Fitting a nanobody to a bacterial ferredoxin

A protein surface that mixes oily side chains, charged groups and exposed backbone poses a chemical problem. Covering the oily parts is favorable, but every polar group stripped of water needs a new partner. The target here, a ferredoxin from Thermoactinomycetaceae, presents such a surface, and the binder is a nanobody. All structures and binding effects described here are computed predictions, not experimental findings.

Target sequence: MSKVQVMCDGTLFQYEATEGSNFLLEAISESIPIPFKCTKGNCAKCYVKITSGGDHLSEPTEREYHHIGEEGLAEGNRLACQCFVYGDVEAVIEPR

Starting nanobody: EVQLVESGGGLVQAGGSLRLSCVASGIIEEDTLLAWYRQPPGNERDWVATILGDQSVYADSVKGRFTVSRDNAKNTLYLQMNSLEPEDTATYYCWDNDRDIWGQGTLVTVSS

Structure prediction before any mutation:
């Protein structure tokens, strides 16, 4: 189990995620109001800023490189639908 | 153009089970997010369950009683509903996130 903390719209969500679980899917299950339109990385609506533990997430995908770019990824930006959680992580989600 | 068609709804006594099907007229990919929603009479549409790949999540009100699954070879999404309660009475809709399309719905009525 990985400890996840997400700040969204001024609300802090804290939960445990099964290792290998999809970040977007877990956020949906926890009722976090994460914006998304697709789950394949095409729409780039599920932006999340990783503030701690980014090396505990699955490697960035080609679609994340396309929409976010190397600089954005280095700053901790990811697409939640493309992230799988393998360790403790902290993140911020921009409200829509 | 892809369409979704739900079936399997009907009248069932409390404690009973039903299995809903949602058949897509086109290919459903493994990484397509698919979901079930329901709309109780006179109320707004509520989220029930979501499946993405081999992972699924459920609303608290149905956790442990409902199971979502899919058969990609048949382009079909399923919702197995066990231990049904009168509060489960609703029109159930399937939703394809990528295409932003809904089925027409199938009515489930749970009598006490």

Residues are numbered sequentially along each chain, without an antibody numbering scheme. Each round mutates the incumbent, the best design so far, and compares the variant with it. The first incumbent is the starting nanobody, which has no reliably predicted position on the target.

Round 1 makes the mutation Val57→Lys in CDR2, the second of the binder's three recognition loops. The variant is predicted to engage the target less strongly than the incumbent does. A short hydrophobic side chain becomes long and positively charged, but neither design has a dependable pose, so contacts cannot explain the loss.

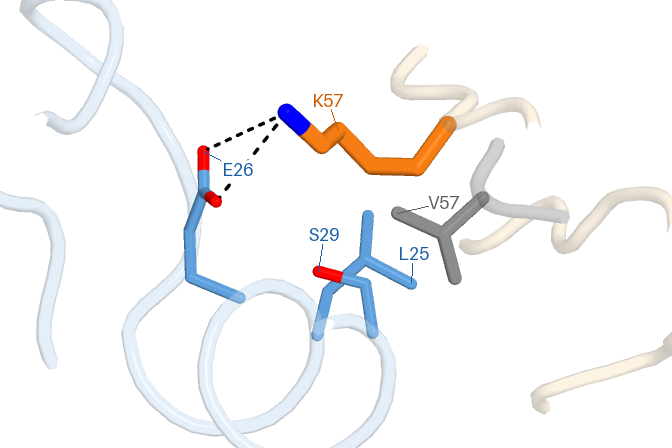
Val57→Lys is shown with target Leu25, Glu26 and Ser29, with the old side chain in gray, the new one in orange and target residues in blue. Only one of the repeated predictions is pictured each time, with dashes for its possible hydrogen bonds; the text follows the consensus of the predictions, so the two can differ.

Round 2 tries Gln55→Thr in CDR2. Carrying it, the binder is impaired in predicted binding relative to the incumbent. Threonine can still form hydrogen bonds, though with a shorter reach than glutamine. The partners of both residues are uncertain.

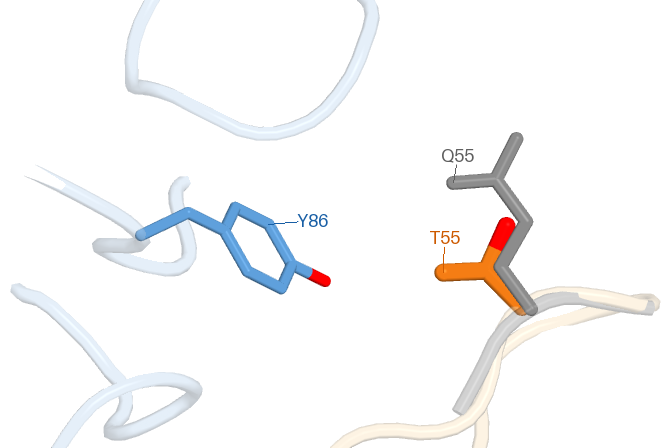
Gln55→Thr is shown with target Tyr86, with the old binder laid onto the new pose.

Round 3 moves to CDR3 with Trp95→Lys. This binder is expected to bind less avidly than the incumbent. A broad aromatic ring gives way to a flexible charged chain, and without a trustworthy complex it is unclear whether this affects the interface or the nanobody's own structure.

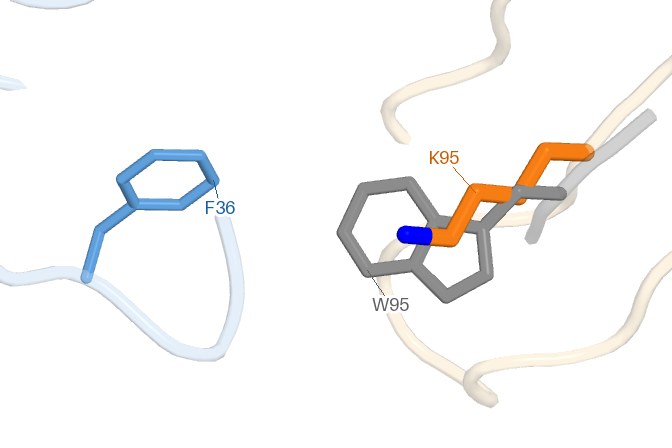
Trp95→Lys is shown with target Phe36.

Round 4 combines Thr32→Val in CDR1 with Ser56→Phe in CDR2. The modelled variant engages the target less strongly than the incumbent. Both mutations replace a hydroxyl-bearing side chain with a hydrophobic one. No settled pose emerges, and their effects cannot be separated.

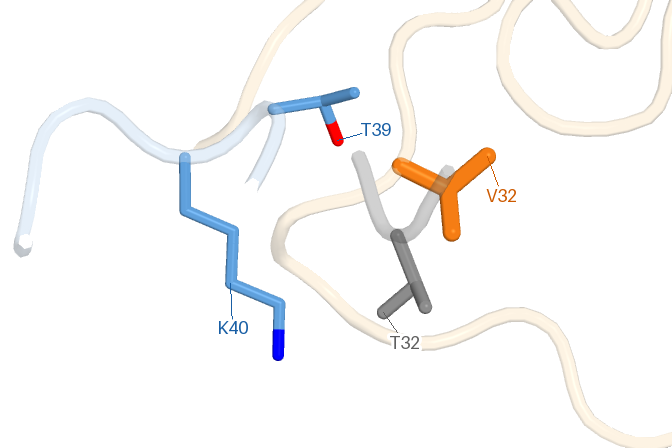
Thr32→Val is shown with target Thr39 and Lys40.

Round 5 introduces Gln55→Val, which leaves computed binding poorer than the incumbent's. Valine shortens this CDR2 side chain and removes its ability to form hydrogen bonds. The placement is too uncertain to show whether any such bond is lost.

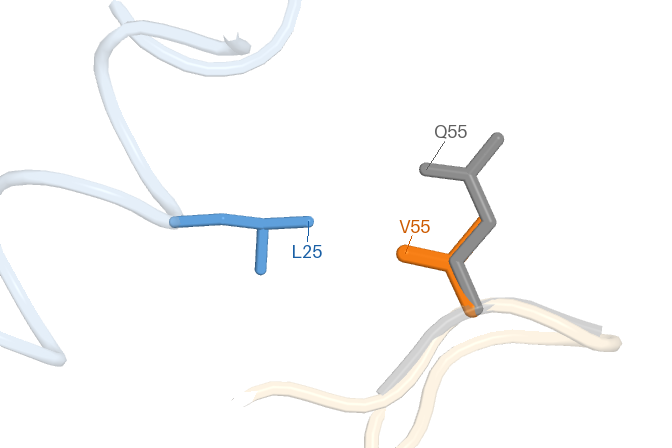
Gln55→Val is shown with target Leu25, with the old binder superimposed on the new pose.

Round 6 tests Val57→Thr, and by prediction the binder should hold the target less avidly than the incumbent. Threonine has nearly the shape of valine, with a hydroxyl replacing a methyl group. The change is mainly one of polarity, but no reliable contacts account for its cost.

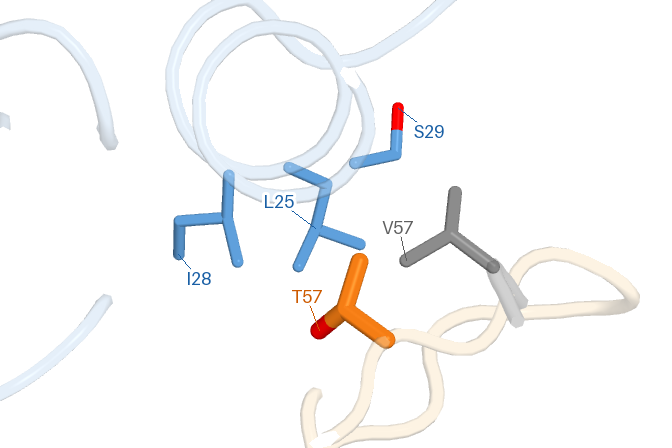
Val57→Thr is shown with target Leu25, Ile28 and Ser29.

In round 7, the Gln55→Glu variant is predicted to engage the target less strongly than the incumbent. Glutamate keeps the length of glutamine but trades its neutral amide for a negative group that cannot donate hydrogen bonds. How this binder sits on the target is unresolved.

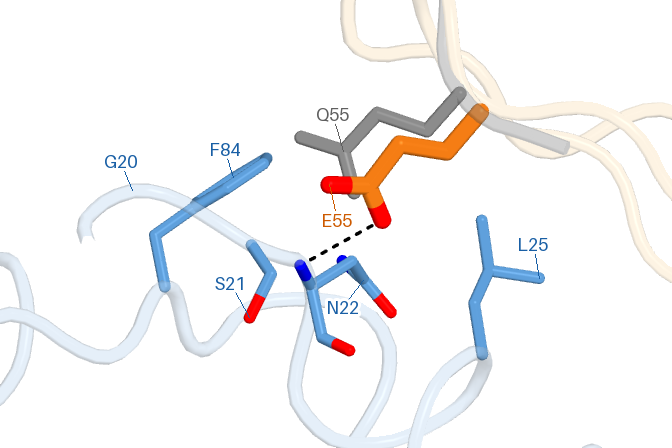
Gln55→Glu is shown with target Gly20, Ser21, Asn22, Leu25 and Phe84.

Round 8 places Leu52→Asp in CDR2. Carrying it, the binder is impaired in modelled binding relative to the incumbent. Aspartate is much harder to remove from water than leucine, which could matter if the position becomes buried, although neither model is firm enough to tell.

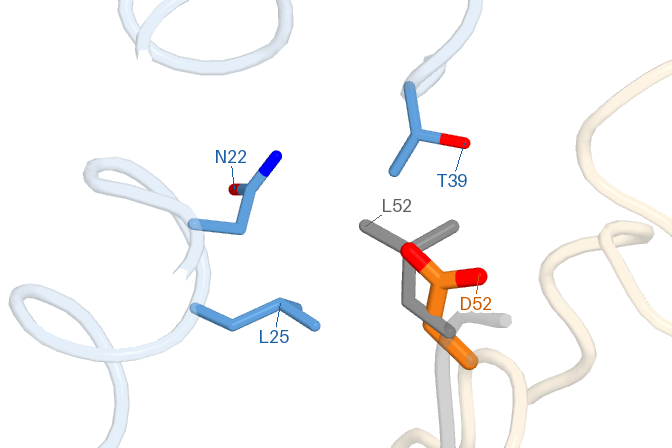
Leu52→Asp is shown with target Asn22, Leu25 and Thr39.

In round 9, the binder with Val57→Leu is expected to bind less avidly than the incumbent. The side chain stays hydrophobic and grows by one carbon, with no dependable interface to explain the result. The starting nanobody remains the incumbent.

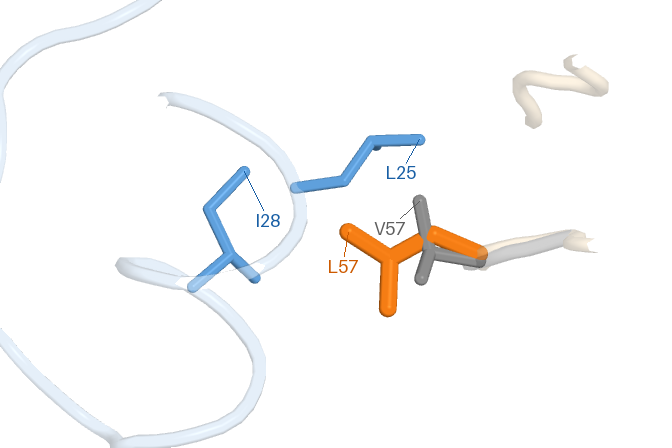
Val57→Leu is shown with target Leu25 and Ile28, with the old binder laid onto the new pose.

Round 10 makes Gly53→Tyr in CDR2. The variant is predicted to engage the target more strongly than the incumbent does. Where the glycine design had no defined placement, this one does, with binder Tyr53 resting against target Phe84. A reasonable inference is that the aromatic rings shield each other from water and give the loop a foothold. Replacing glycine also restricts the backbone, which may help. Tyr53 is carried forward.

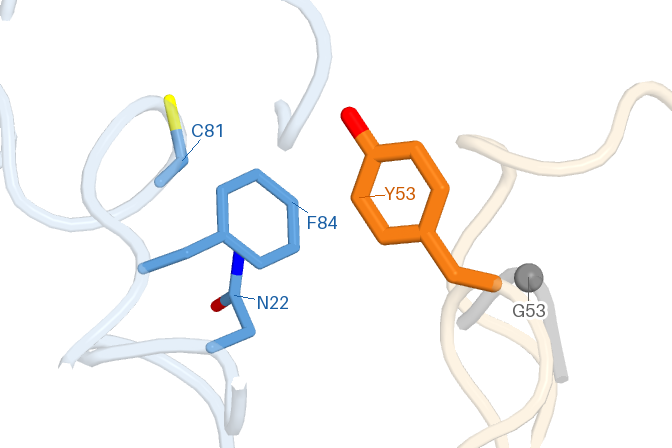
Gly53→Tyr is shown with target Asn22, Cys81 and Phe84.

Round 11 tries Leu33→Arg in CDR1. Carrying it, the binder is severely impaired in computed binding relative to the incumbent. Binder Leu33 lies against target Thr39, and with arginine the defined pose disappears. A long, charged side chain probably fits poorly where a compact hydrocarbon meets the target. Leucine stays.

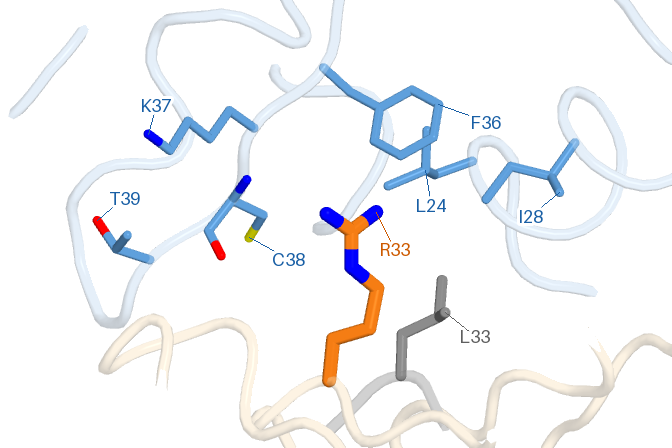
Leu33→Arg is shown with target Leu24, Ile28, Phe36, Lys37, Cys38 and Thr39.

Round 12 pairs Leu52→Asp with Tyr53→Phe. This binder is expected to bind far less avidly than the incumbent. Beforehand, binder Leu52 nestles among target Asn22, Leu25 and Thr39, while Tyr53 meets target Phe84. Afterward, no reliable pose remains. Phenylalanine keeps the ring, whereas aspartate puts charge into a packed position and was unfavorable alone in round 8. Aspartate is therefore the likelier cause, though loss of the tyrosine hydroxyl may contribute. Neither mutation is kept.

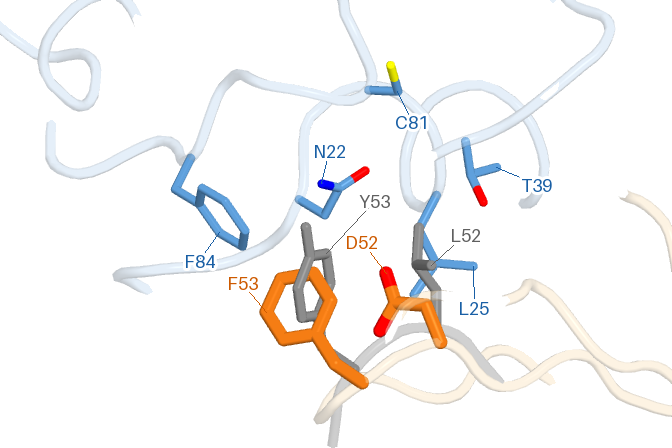
Leu52→Asp and Tyr53→Phe are shown with target Asn22, Leu25, Thr39, Cys81 and Phe84, with the variant laid onto the earlier design's pose.

Round 13 combines Thr32→Ser in CDR1 with Thr50→Phe in CDR2. The modelled variant engages the target more strongly than the incumbent. Serine preserves the hydrogen bond that binder Thr32 made to target Lys40. At binder position 50, threonine touched target Leu25, and phenylalanine instead meets Ile28 on the same helix. A larger nonpolar surface plausibly suits that hydrophobic patch, but the gain belongs to the pair, since neither mutation is tested alone. Both pass into the new incumbent.

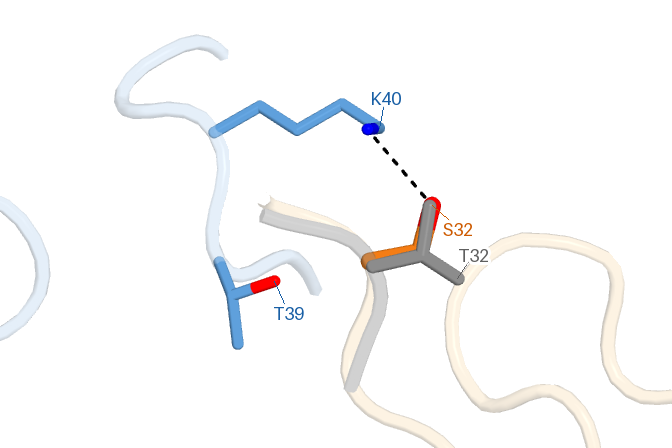
Thr32→Ser is shown with target Thr39 and Lys40.

Round 14 introduces Tyr53→Arg, which leaves predicted binding greatly impaired relative to the incumbent. Tyrosine leaned on target Phe84, whereas arginine finds no lasting partner and the binder shifts. Binder Trp47, in the framework, now touches target Ile28, and binder Phe50 reaches target Phe36. Meanwhile, binder Asp31 loses its backbone hydrogen bond to target Thr39 and its packing against Lys40, and binder Leu33 leaves target Phe36. The tyrosine ring seems to help position the whole interface, including CDR1, and it is retained.

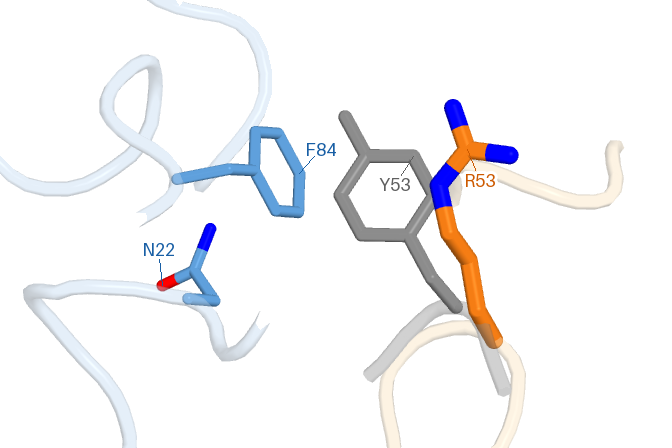
Tyr53→Arg is shown with target Asn22 and Phe84.

In round 15, the binder with Leu33→Tyr is expected to bind far less avidly than the incumbent. Binder Leu33 fits against target Phe36 and Thr39 and makes a backbone hydrogen bond to Thr39. The tyrosine variant cannot be placed with confidence. Arginine and tyrosine differ chemically, but both are larger and more polar than leucine, which suggests a snug site with little tolerance for such changes. The mutation is dropped.

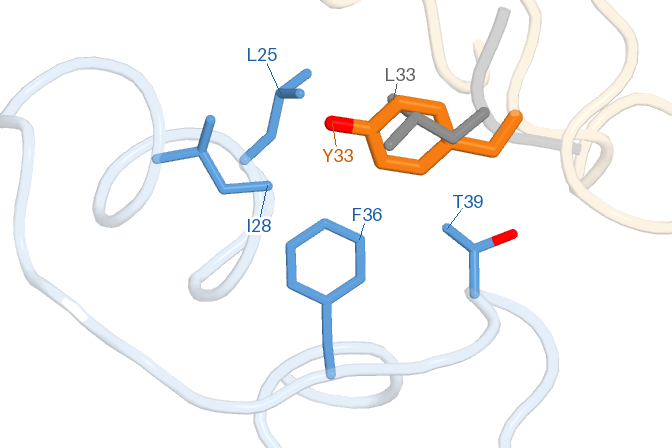
Leu33→Tyr is shown with target Leu25, Ile28, Phe36 and Thr39.

Round 16 applies Val57→Leu to the present incumbent. The variant is predicted to engage the target about as strongly as the incumbent does. Valine contacts target Leu25 and Ser29, while leucine contacts Ile28 and Ser29, and binder Phe50 loses its own contact with Ile28. Packing appears to be redistributed with no net benefit, so valine stays.

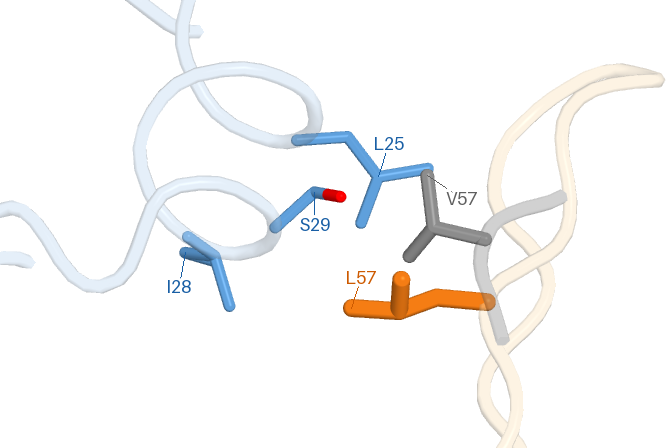
Val57→Leu is shown with target Leu25, Ile28 and Ser29.

Round 17 joins Phe50→Met in CDR2 with Asp98→His in CDR3. Carrying both, the binder is impaired in computed binding relative to the incumbent. Methionine maintains the contact with target Ile28. Histidine still lies against target Lys40 but lacks aspartate's salt bridge to it. Hydrogen bonds also vanish from binder Ser32 to target Lys40, and from binder Asn97 to the backbone of target Lys37. Replacing a negative charge with mostly neutral histidine may loosen this polar network, although an effect of methionine cannot be excluded. Both mutations are discarded.

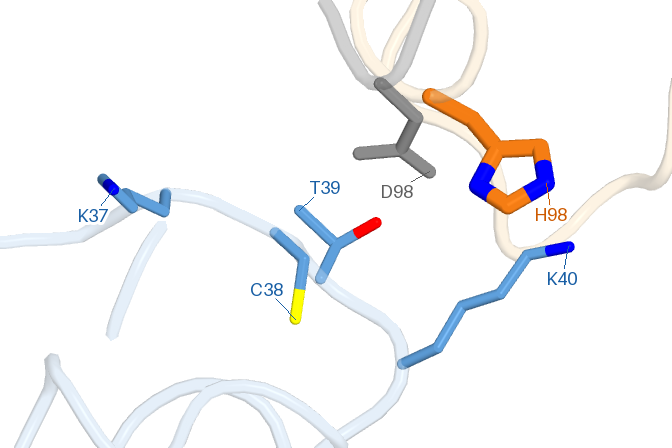
Asp98→His is shown with target Lys37, Cys38, Thr39 and Lys40.

Round 18 applies Val57→Lys to the present incumbent. This binder is expected to bind far more avidly than the incumbent. Lysine keeps valine's contacts with target Leu25 and Ser29, and also packs against Glu26 and forms a salt bridge with it. Elsewhere, binder Leu33 gains contact with target Ile28 and binder Trp47 with target Ser29, while binder Asp98 stops packing against target Lys40 but keeps its salt bridge. Lysine's hydrocarbon stem apparently does the work of valine while its charged tip reaches an acidic partner, and the mutation is kept.

The same mutation lowered predicted binding in round 1. A likely reading is that the charge pays off only once other residues hold it near its partner, so a result obtained in one background need not transfer to another.

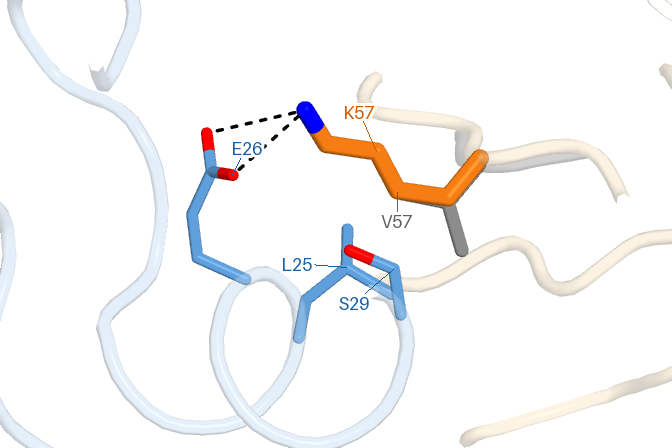
Val57→Lys is shown with target Leu25, Glu26 and Ser29.

The best design overall carries Thr32→Ser, Thr50→Phe, Gly53→Tyr and Val57→Lys. It has a confidently modelled interface and is predicted to bind far more strongly than the starting nanobody.

Final nanobody: EVQLVESGGGLVQAGGSLRLSCVASGIIEEDSLLAWYRQPPGNERDWVAFILYDQSKYADSVKGRFTVSRDNAKNTLYLQMNSLEPEDTATYYCWDNDRDIWGQGTLVTVSS

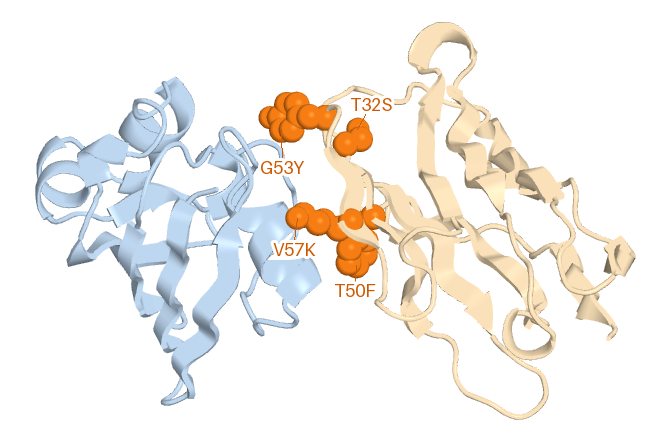
The whole final complex is shown with the target in pale blue, the binder in pale orange and the side chains that differ from the start as orange spheres.

The predictions favor a binder with a hydrophobic center and matched polar groups around it. In CDR2, that means an aromatic ring at position 53 against target Phe84, with tyrosine the supported choice, and leucine at 52 against target Asn22, Leu25 and Thr39. It also means a large nonpolar side chain at 50 for target Ile28, and a long, positive one at 57 for target Glu26. Binder Gln55 touches target Ser21 and forms hydrogen bonds to the backbone of Gly20 and Asn22, while framework Trp47 covers target Ser29. In CDR1, Leu33 fits against target Ile28, Phe36 and Thr39.

Around target Lys40, the predictions favor acidic and hydroxyl side chains: binder Glu29, Asp31 and Asp98 form salt bridges to it, and Ser32 adds a hydrogen bond. Binder Asn97 secures the nearby backbone of target Lys37. The models disfavor bulky polar residues at binder position 33, aspartate at 52 and arginine at 53. Less certainly, they also argue against replacing Gln55 or Trp95, or giving up the negative charge at 98.